Side-chain replacements in a minibinder against a TlpA family reductase

The target is a TlpA family protein disulfide reductase from Actinomycetes, or possibly one domain of it. The binder has 79 residues and meets it with two helices.

Target sequence: MRKLAMLLLLPLLAACNSAIQGTEYSGGDANYVLWPASERAEPVEATGTTFDGDEINLADLRGEVIVINTWYAACPPCRAEAADLNAIAEDYADEITVIGVNTRDNRAAAEAFERSFETPYESIEGRNGAFIAGLEGAVPLQAVPTTLILDAEGRPAARYIGQIDPQIVRGMIDDTL

Starting binder: NLSKKELIKKLAIDRLEALADALYGITEDMYLESKAVQKEYGGDKEFMKEYLKLMMKVHDLIRDVIHEIFELVVEIEKE

Modelled complex:
Amino acid sequence: MRKLAMLLLLPLLAACNSAIQGTEYSGGDANYVLWPASERAEPVEATGTTFDGDEINLADLRGEVIVINTWYAACPPCRAEAADLNAIAEDYADEITVIGVNTRDNRAAAEAFERSFETPYESIEGRNGAFIAGLEGAVPLQAVPTTLILDAEGRPAARYIGQIDPQIVRGMIDDTL
Amino acid sequence: NLSKKELIKKLAIDRLEALADALYGITEDMYLESKAVQKEYGGDKEFMKEYLKLMMKVHDLIRDVIHEIFELVVEIEKE
Repeated sequence: MRKLAMLLLLPLLAACNSAIQGTEYSGGDANYVLWPASERAEPVEATGTTFDGDEINLADLRGEVIVINTWYAACPPCRAEAADLNAIAEDYADEITVIGVNTRDNRAAAEAFERSFETPYESIEGRNGAFIAGLEGAVPLQAVPTTLILDAEGRPAARYIGQIDPQIVRGMIDDTL
Repeated sequence: NLSKKELIKKLAIDRLEALADALYGITEDMYLESKAVQKEYGGDKEFMKEYLKLMMKVHDLIRDVIHEIFELVVEIEKE
């Protein structure tokens, strides 16, 4: 069983500085885990509404590999990873569904971010925390950005906390397909 | 070829977006500073408590201003 050292992130710094660590991380500022299929938790269930008013229910997406990314507009590592995450979403468009979760913004600021970075996927309006709470601790509420990969059964298969290394995240997706 | 009304809107939106970009730059500077502060003072719990308390207030103000900026951009575009 692997233990990942999750920094105790205070609300402000977790919202702005999800990759900030109270201790040194081996391998830099990132923290990630992979769960082999025999070690995966039960399927997660969450429902949320996009900024356009569309409902997304994770239970309706069984049979697909799902990538969930938490973010907000004034998040420096979120801005730094945006192009890489968009390239992943485009390259895997036939194999995965990517769902953003905006944790702190109003619609206007979230949509300005999406326009600026040409975001190719939808985001949940997640300020109330309900969608992330439905993930049953698979995504830390205060660690932004977090990238969570669900397998086709809806079980957490991998999690990457902080600005992604796109080669590692692509490997996580490939291992889950 | 913008109408005069559309030119005025563009000029105002350009100012608002430049302000948002400057505020994003400040949040990046605060992020990098917080990593250095954590490295230097992370073992001093009272220092870190007060530092993060004040930096949360600064960050929350910046976020609120960014939200107001883009609410106003939306309002201008609809006029």

The target's site spans the loop residues Tyr72 to Ala74 and Arg104 to Asn106, and the helical residues Pro76, Pro77, Arg79, Ala108, Ala109 and Ala112.

Every structure and binding outcome here is computed, not measured. Each round makes two replacements in the running best, initially the starting binder, and is compared with it. Residues belong to the binder unless marked as the target's.

Round 1. What is the expected effect of Y24L/H59W on binding?

Prediction: Expected to diminish binding. Tyr24, on helix 1, lies against target Ala73, Ala74 and Arg79. The smaller leucine loses Ala73, though it gains a backbone hydrogen bond with Arg79. On helix 2, His59 touches target Tyr72, whereas tryptophan meets target Ala74 and Pro76. The binder docks differently, and either change in size could be responsible. The pair is dropped.

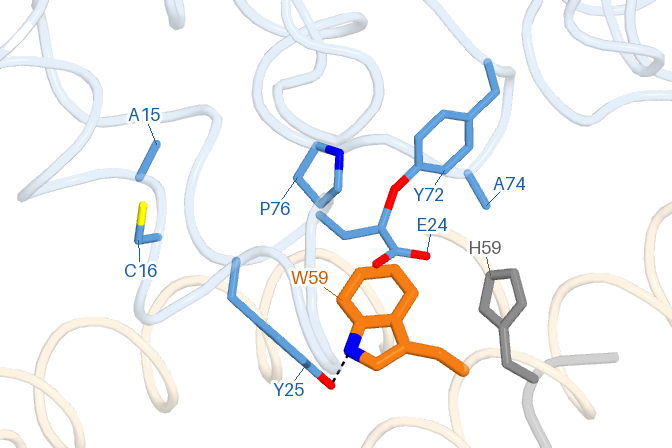
H59W near target Tyr72, Ala74 and Pro76, with the old side chain gray, the new one orange and target residues blue. Only one of the repeated predictions is pictured each time, with dashes for its possible hydrogen bonds; the text counts only contacts that most of the models share.

Round 2. Does L52M/K57V bring about stronger binding than that of the running best?

Prediction: No; binding roughly matches the reference. Leu52, on helix 2, rests against target Leu10, while methionine only grazes target Ser18. Position 57 makes no lasting contact as lysine or valine. The Leu10 contact seems dispensable, and the starting binder stays.

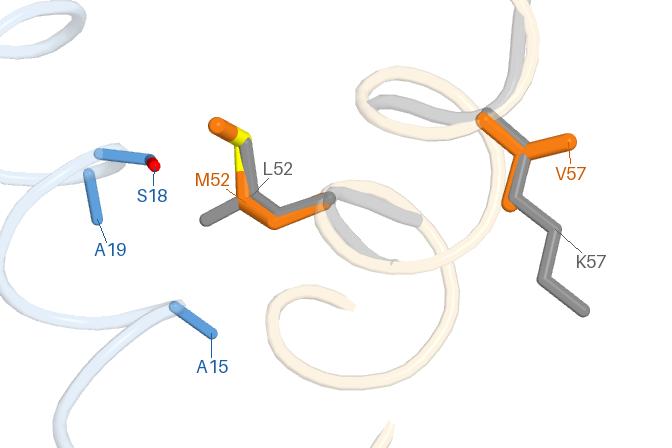
L52M/K57V near target Ala15, Ser18 and Ala19, with the old binder laid onto the new pose.

Round 3. Would you expect Y31H/D60E to destabilise the complex?

Prediction: No, stability likely stays about the same. Histidine keeps the contacts that Tyr31, on helix 1, makes with target Pro76 and Pro77, plausibly because either flat ring can lie against proline. Neither acid at position 60, on helix 2, engages the target steadily. Neither replacement is kept.

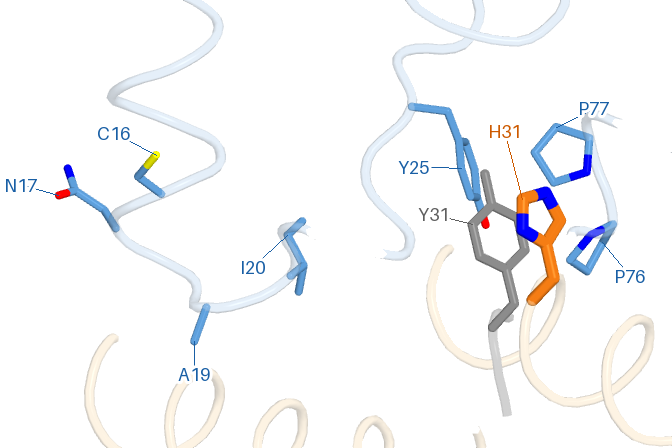
Y31H beside target Pro76 and Pro77.

Round 4. Would the E28I/F70V variant bind weaker than the running best, or stronger?

Prediction: Much weaker, most likely. Glu28, on helix 1, touches target Pro76, and Phe70, on helix 2, covers target Ala108, Ala109 and Ala112. The variant cannot be placed reliably, so its contacts are unknown. Valine may be too short to cover the alanines, but its effect cannot be separated from the isoleucine's. Both are discarded.

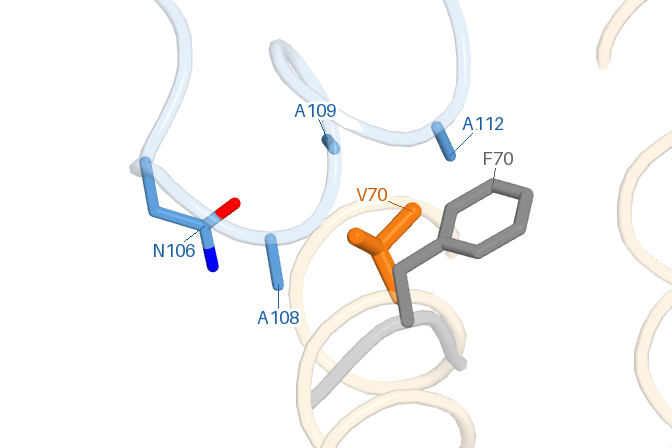
F70V near target Ala108, Ala109 and Ala112, with the variant laid onto the earlier pose.

Round 5. Does E28M/Y31L raise, lower or preserve binding?

Prediction: Lowers it. Met28 touches target Pro76 as glutamate does, but Leu31 reaches only Pro76 and gives up target Pro77. A branched side chain may cover the prolines less well than a ring, although the methionine could also contribute. The running best stands.

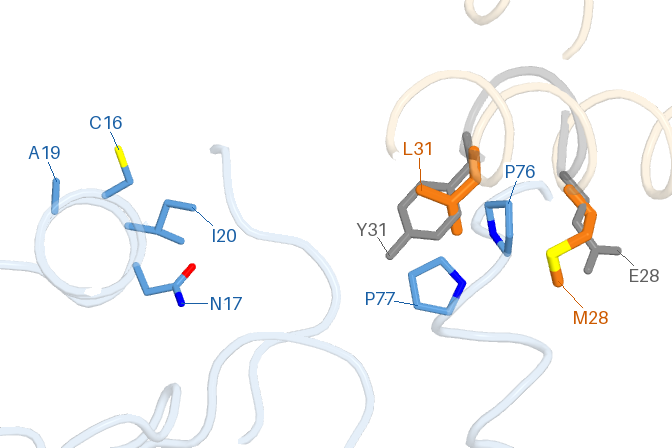
Y31L and E28M beside target Pro76 and Pro77.

Round 6. What should M56Q/V74D do to binding?

Prediction: Expected to diminish it sharply. Both positions lie on helix 2, where Met56 has no regular partner and Val74 just brushes target Ala108. No dependable arrangement emerges for the variant, and such sparse contacts do not explain the loss. A charge beside the nonpolar alanine is one possible cost. The pair is set aside.

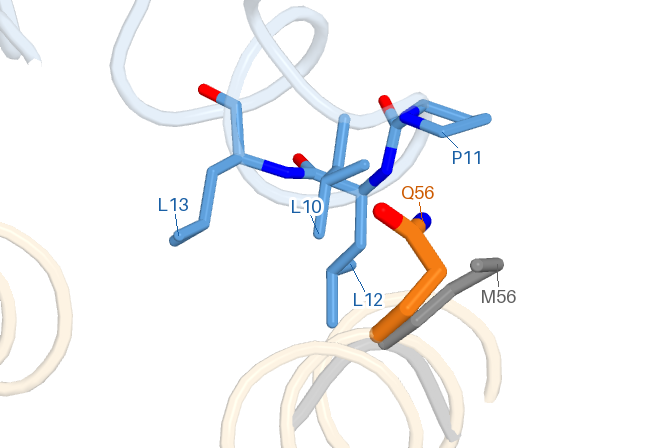
M56Q near target Leu10 to Leu13, with the variant laid onto the earlier pose.

Round 7. Does E28D/K57Y give stronger binding than the running best?

Prediction: No; binding is about level. Asp28 trades glutamate's contact with target Pro76 for a salt bridge to target Arg79, which also gains hydrogen bonds with binder Thr27 and the backbone at Tyr24. Tyr57 finds no partner. The new polar links may only repay the cost of shedding water. Neither change is kept.

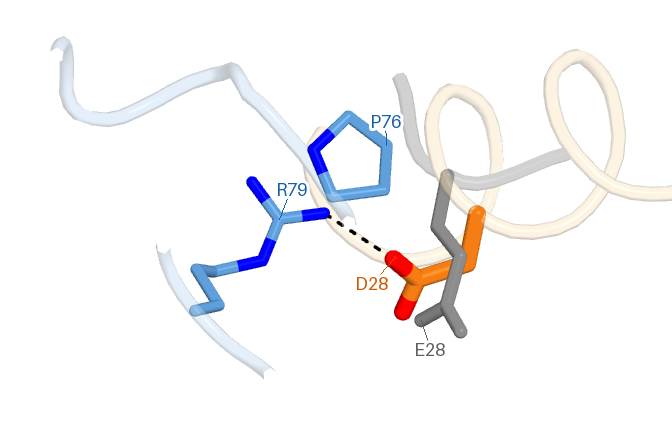
E28D beside target Pro76 and Arg79.

Round 8. Would you expect S34F/E71W to destabilise the complex?

Prediction: Yes, it is likely destabilised severely. Ser34, on helix 1, skims target Leu13, and Glu71, on helix 2, hydrogen-bonds to target Asn106. With large rings at both positions, the model finds no trustworthy placement. Crowding or loss of that hydrogen bond could be the cause. Both are dropped.

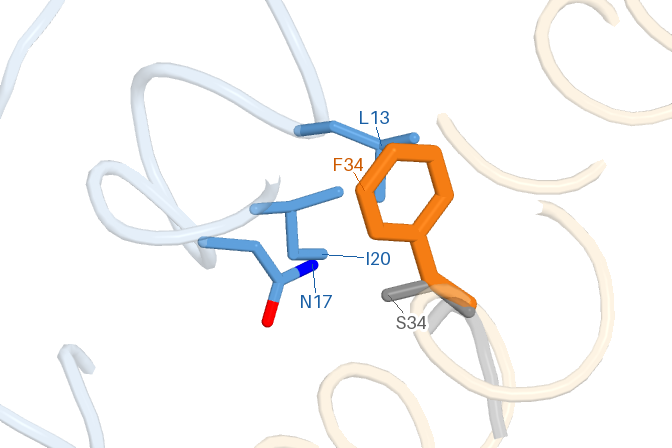
S34F near target Leu13, Asn17 and Ile20, with the variant laid onto the earlier pose.

Round 9. Would H59F/F70E bind weaker than the running best, or stronger?

Prediction: Weaker, most likely. Phe59 keeps histidine's contact with target Tyr72 and adds target Ala74, but cannot hydrogen-bond through its ring. Glu70 reaches the same target alanines as phenylalanine, placing a charge against methyl groups that cannot offset it. His67 also loses its backbone hydrogen bond with target Asn106. Any of these could matter, and the pair is rejected.

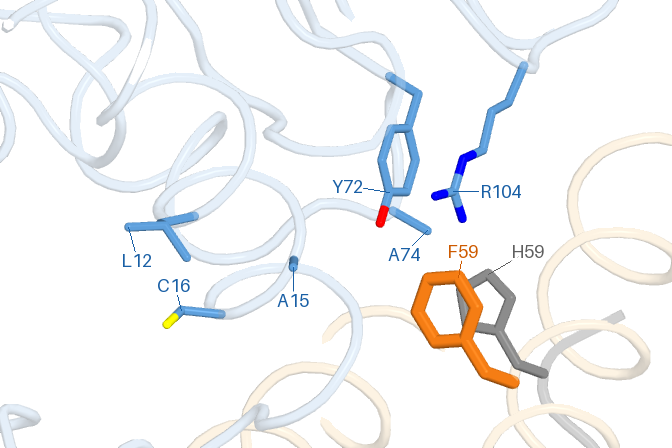
H59F beside target Tyr72, Ala74 and Arg104.

Round 10. Does Y31F/D60F raise, lower or preserve binding?

Prediction: Lowers it greatly. Phe31 retains tyrosine's contacts with target Pro76 and Pro77, and Phe60, like aspartate, forms no persistent contact. Binder Arg63 even escapes the like charge of target Arg104. The contacts do not account for this result. The starting binder remains.

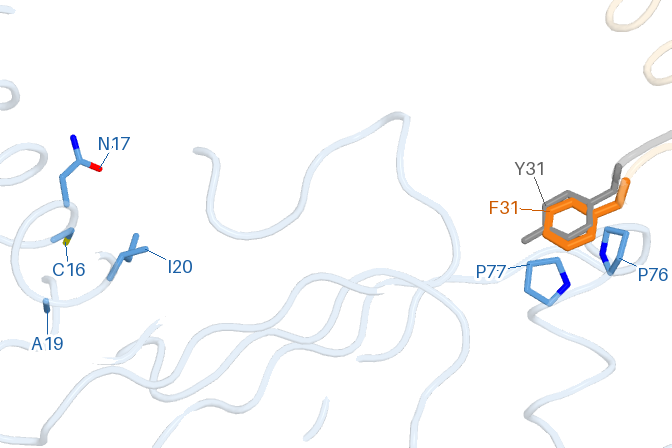
Y31F beside target Pro76 and Pro77.

Round 11. What effect is expected from Y31N/F70W?

Prediction: Expected to diminish binding substantially. The variant's position on the target is uncertain. Asparagine removes the ring that meets target Pro76 and Pro77, while tryptophan enlarges the one over the target's alanines. Too little surface at one spot or too much at the other could explain it. Neither is kept.

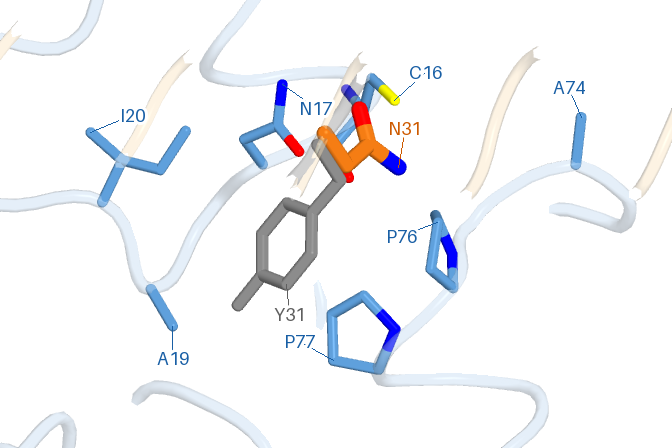
Y31N near target Pro76 and Pro77, with the variant laid onto the earlier pose.

Round 12. Does M56A/H67Q bring about stronger binding?

Prediction: No; binding stays close to the reference. His67, on helix 2, touches target Asp105 and Asn106, hydrogen-bonding to Asp105 and, through backbone, to Asn106. Glutamine loses the Asp105 bond but adds one to the backbone of Asn106, perhaps an even exchange. Position 56 stays unengaged. The running best is unchanged.

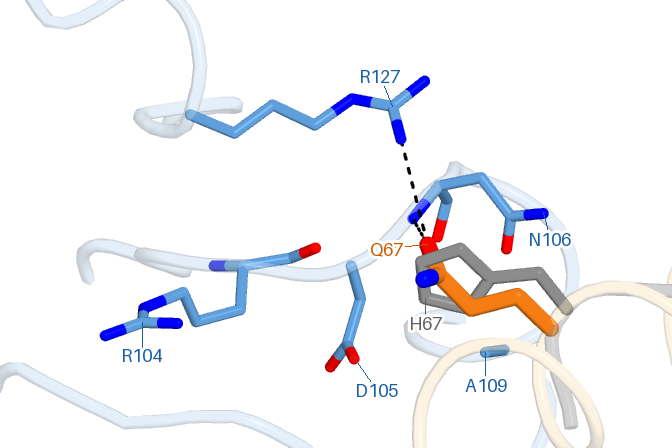
H67Q beside target Arg104, Asp105 and Asn106.

Round 13. Would you expect K35L/M55L to destabilise the complex?

Prediction: No, stability is likely much the same. On helix 1, Leu35 gives up lysine's salt bridge with target Asp29. On helix 2, Leu55 meets target Leu9, where methionine has no steady partner. Either both contacts matter little or they cancel. The pair is not adopted.

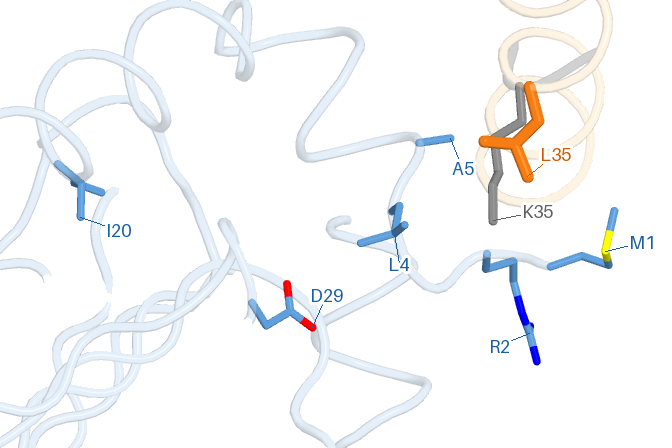
K35L near target Ile20 and Asp29.

Round 14. Would K35H/H67N bind weaker than the running best, or stronger?

Prediction: Stronger, most likely. His35 loses the bridge to target Asp29 and gains nothing. Asn67 keeps histidine's hydrogen bonds, adds one to the backbone of target Asn106 and touches target Ala109. Its short amide, both donor and acceptor, seems to fit this loop better than the longer glutamine. With a small repositioning, His59 and Arg63 also reach target Ala74. The contacts point to Asn67, though it is not tested alone. Both replacements enter the new running best.

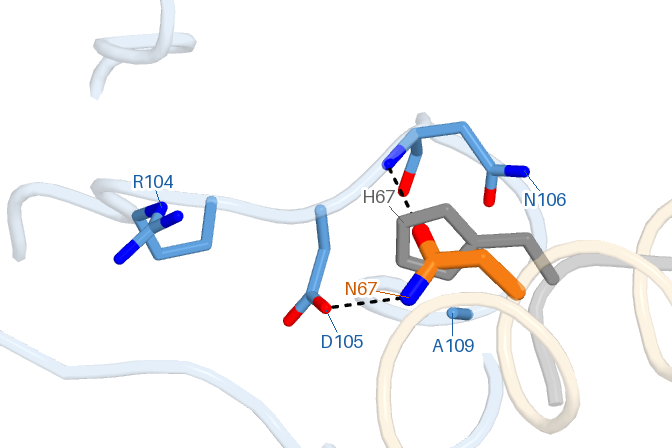
H67N beside target Asp105, Asn106 and Ala109.

Round 15. Does L52N/N67Y raise, lower or preserve binding?

Prediction: Lowers it markedly. No credible docking is obtained. Leu52 has no stable target contact in the running best, so suspicion falls on Tyr67, whose bulky ring may disrupt asparagine's hydrogen bonds with target Asp105 and Asn106. Leu52 and Asn67 stay.

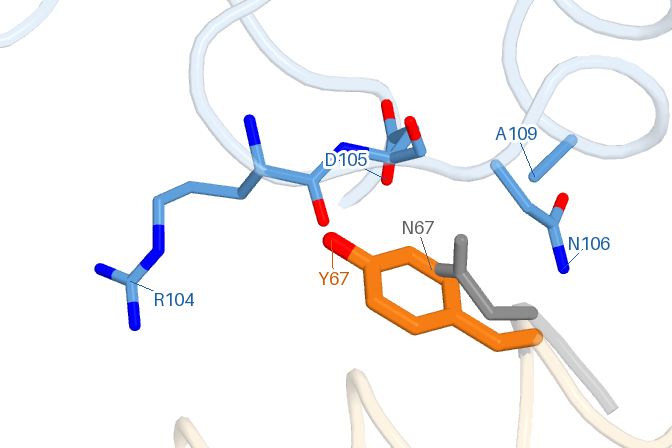
N67Y near target Asp105, Asn106 and Ala109, with the variant laid onto the earlier pose.

Round 16. What is the expected effect of M56A/R63H on binding?

Prediction: Expected to enhance binding. Arg63, on helix 2, touches target Tyr72, Ala74 and Arg104, putting positive charge beside positive charge. The shorter, mostly neutral histidine instead hydrogen-bonds to the side chain and backbone of target Arg104 and touches target Asp105. Binder Asp60 now forms a salt bridge with that arginine. Position 56 remains out of steady contact, so relief of repulsion and the new bonds are the likelier explanation. Both replacements are carried forward.

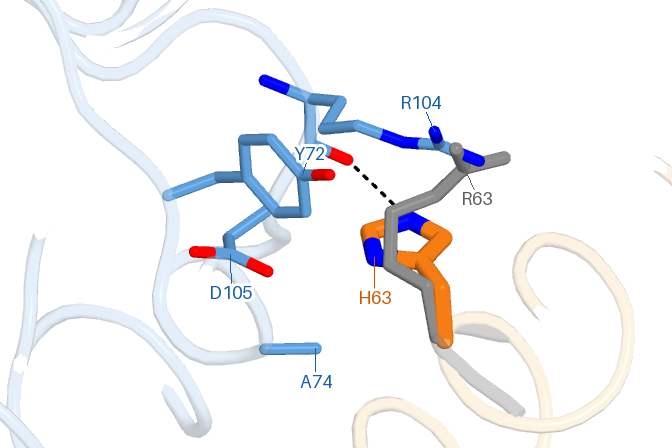
R63H beside target Tyr72, Ala74, Arg104 and Asp105.

The best design overall carries K35H/M56A/R63H/H67N. It is predicted to bind better than the start, with a confidently modelled interface.

Final binder: NLSKKELIKKLAIDRLEALADALYGITEDMYLESHAVQKEYGGDKEFMKEYLKLMAKVHDLIHDVINEIFELVVEIEKE

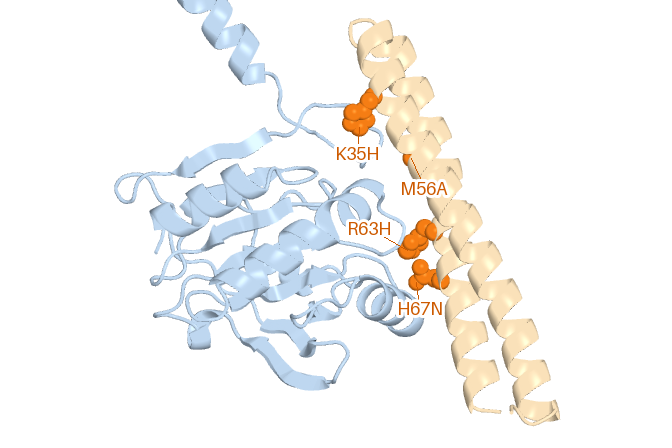
The whole final complex, with the target pale blue, the binder pale orange and side chains that differ from the start as orange spheres.

At the target's loop from Arg104 to Asn106, the predictions favor compact polar side chains: His63 and Asn67 for hydrogen bonding, with Asp60 countering the arginine. Nearby, His59 hydrogen-bonds to target Tyr72 in the final model, and Glu71 touches target Asn106.

Around this polar centre they favor rings on small nonpolar residues: Tyr24 against target Ala73 and Ala74, tyrosine or histidine at 31 against the prolines, and Phe70 over the alanine patch, with Val74 at its edge. Positions 35, 52, 55, 56 and 57 tolerate at least some change.

The predictions disfavor positive charge at 63, bulky aromatics at 59, 60, 67 or 71, leucine, asparagine or phenylalanine at 31, and valine, glutamate or tryptophan at 70. Because every replacement is tested in a pair, each preference remains an inference.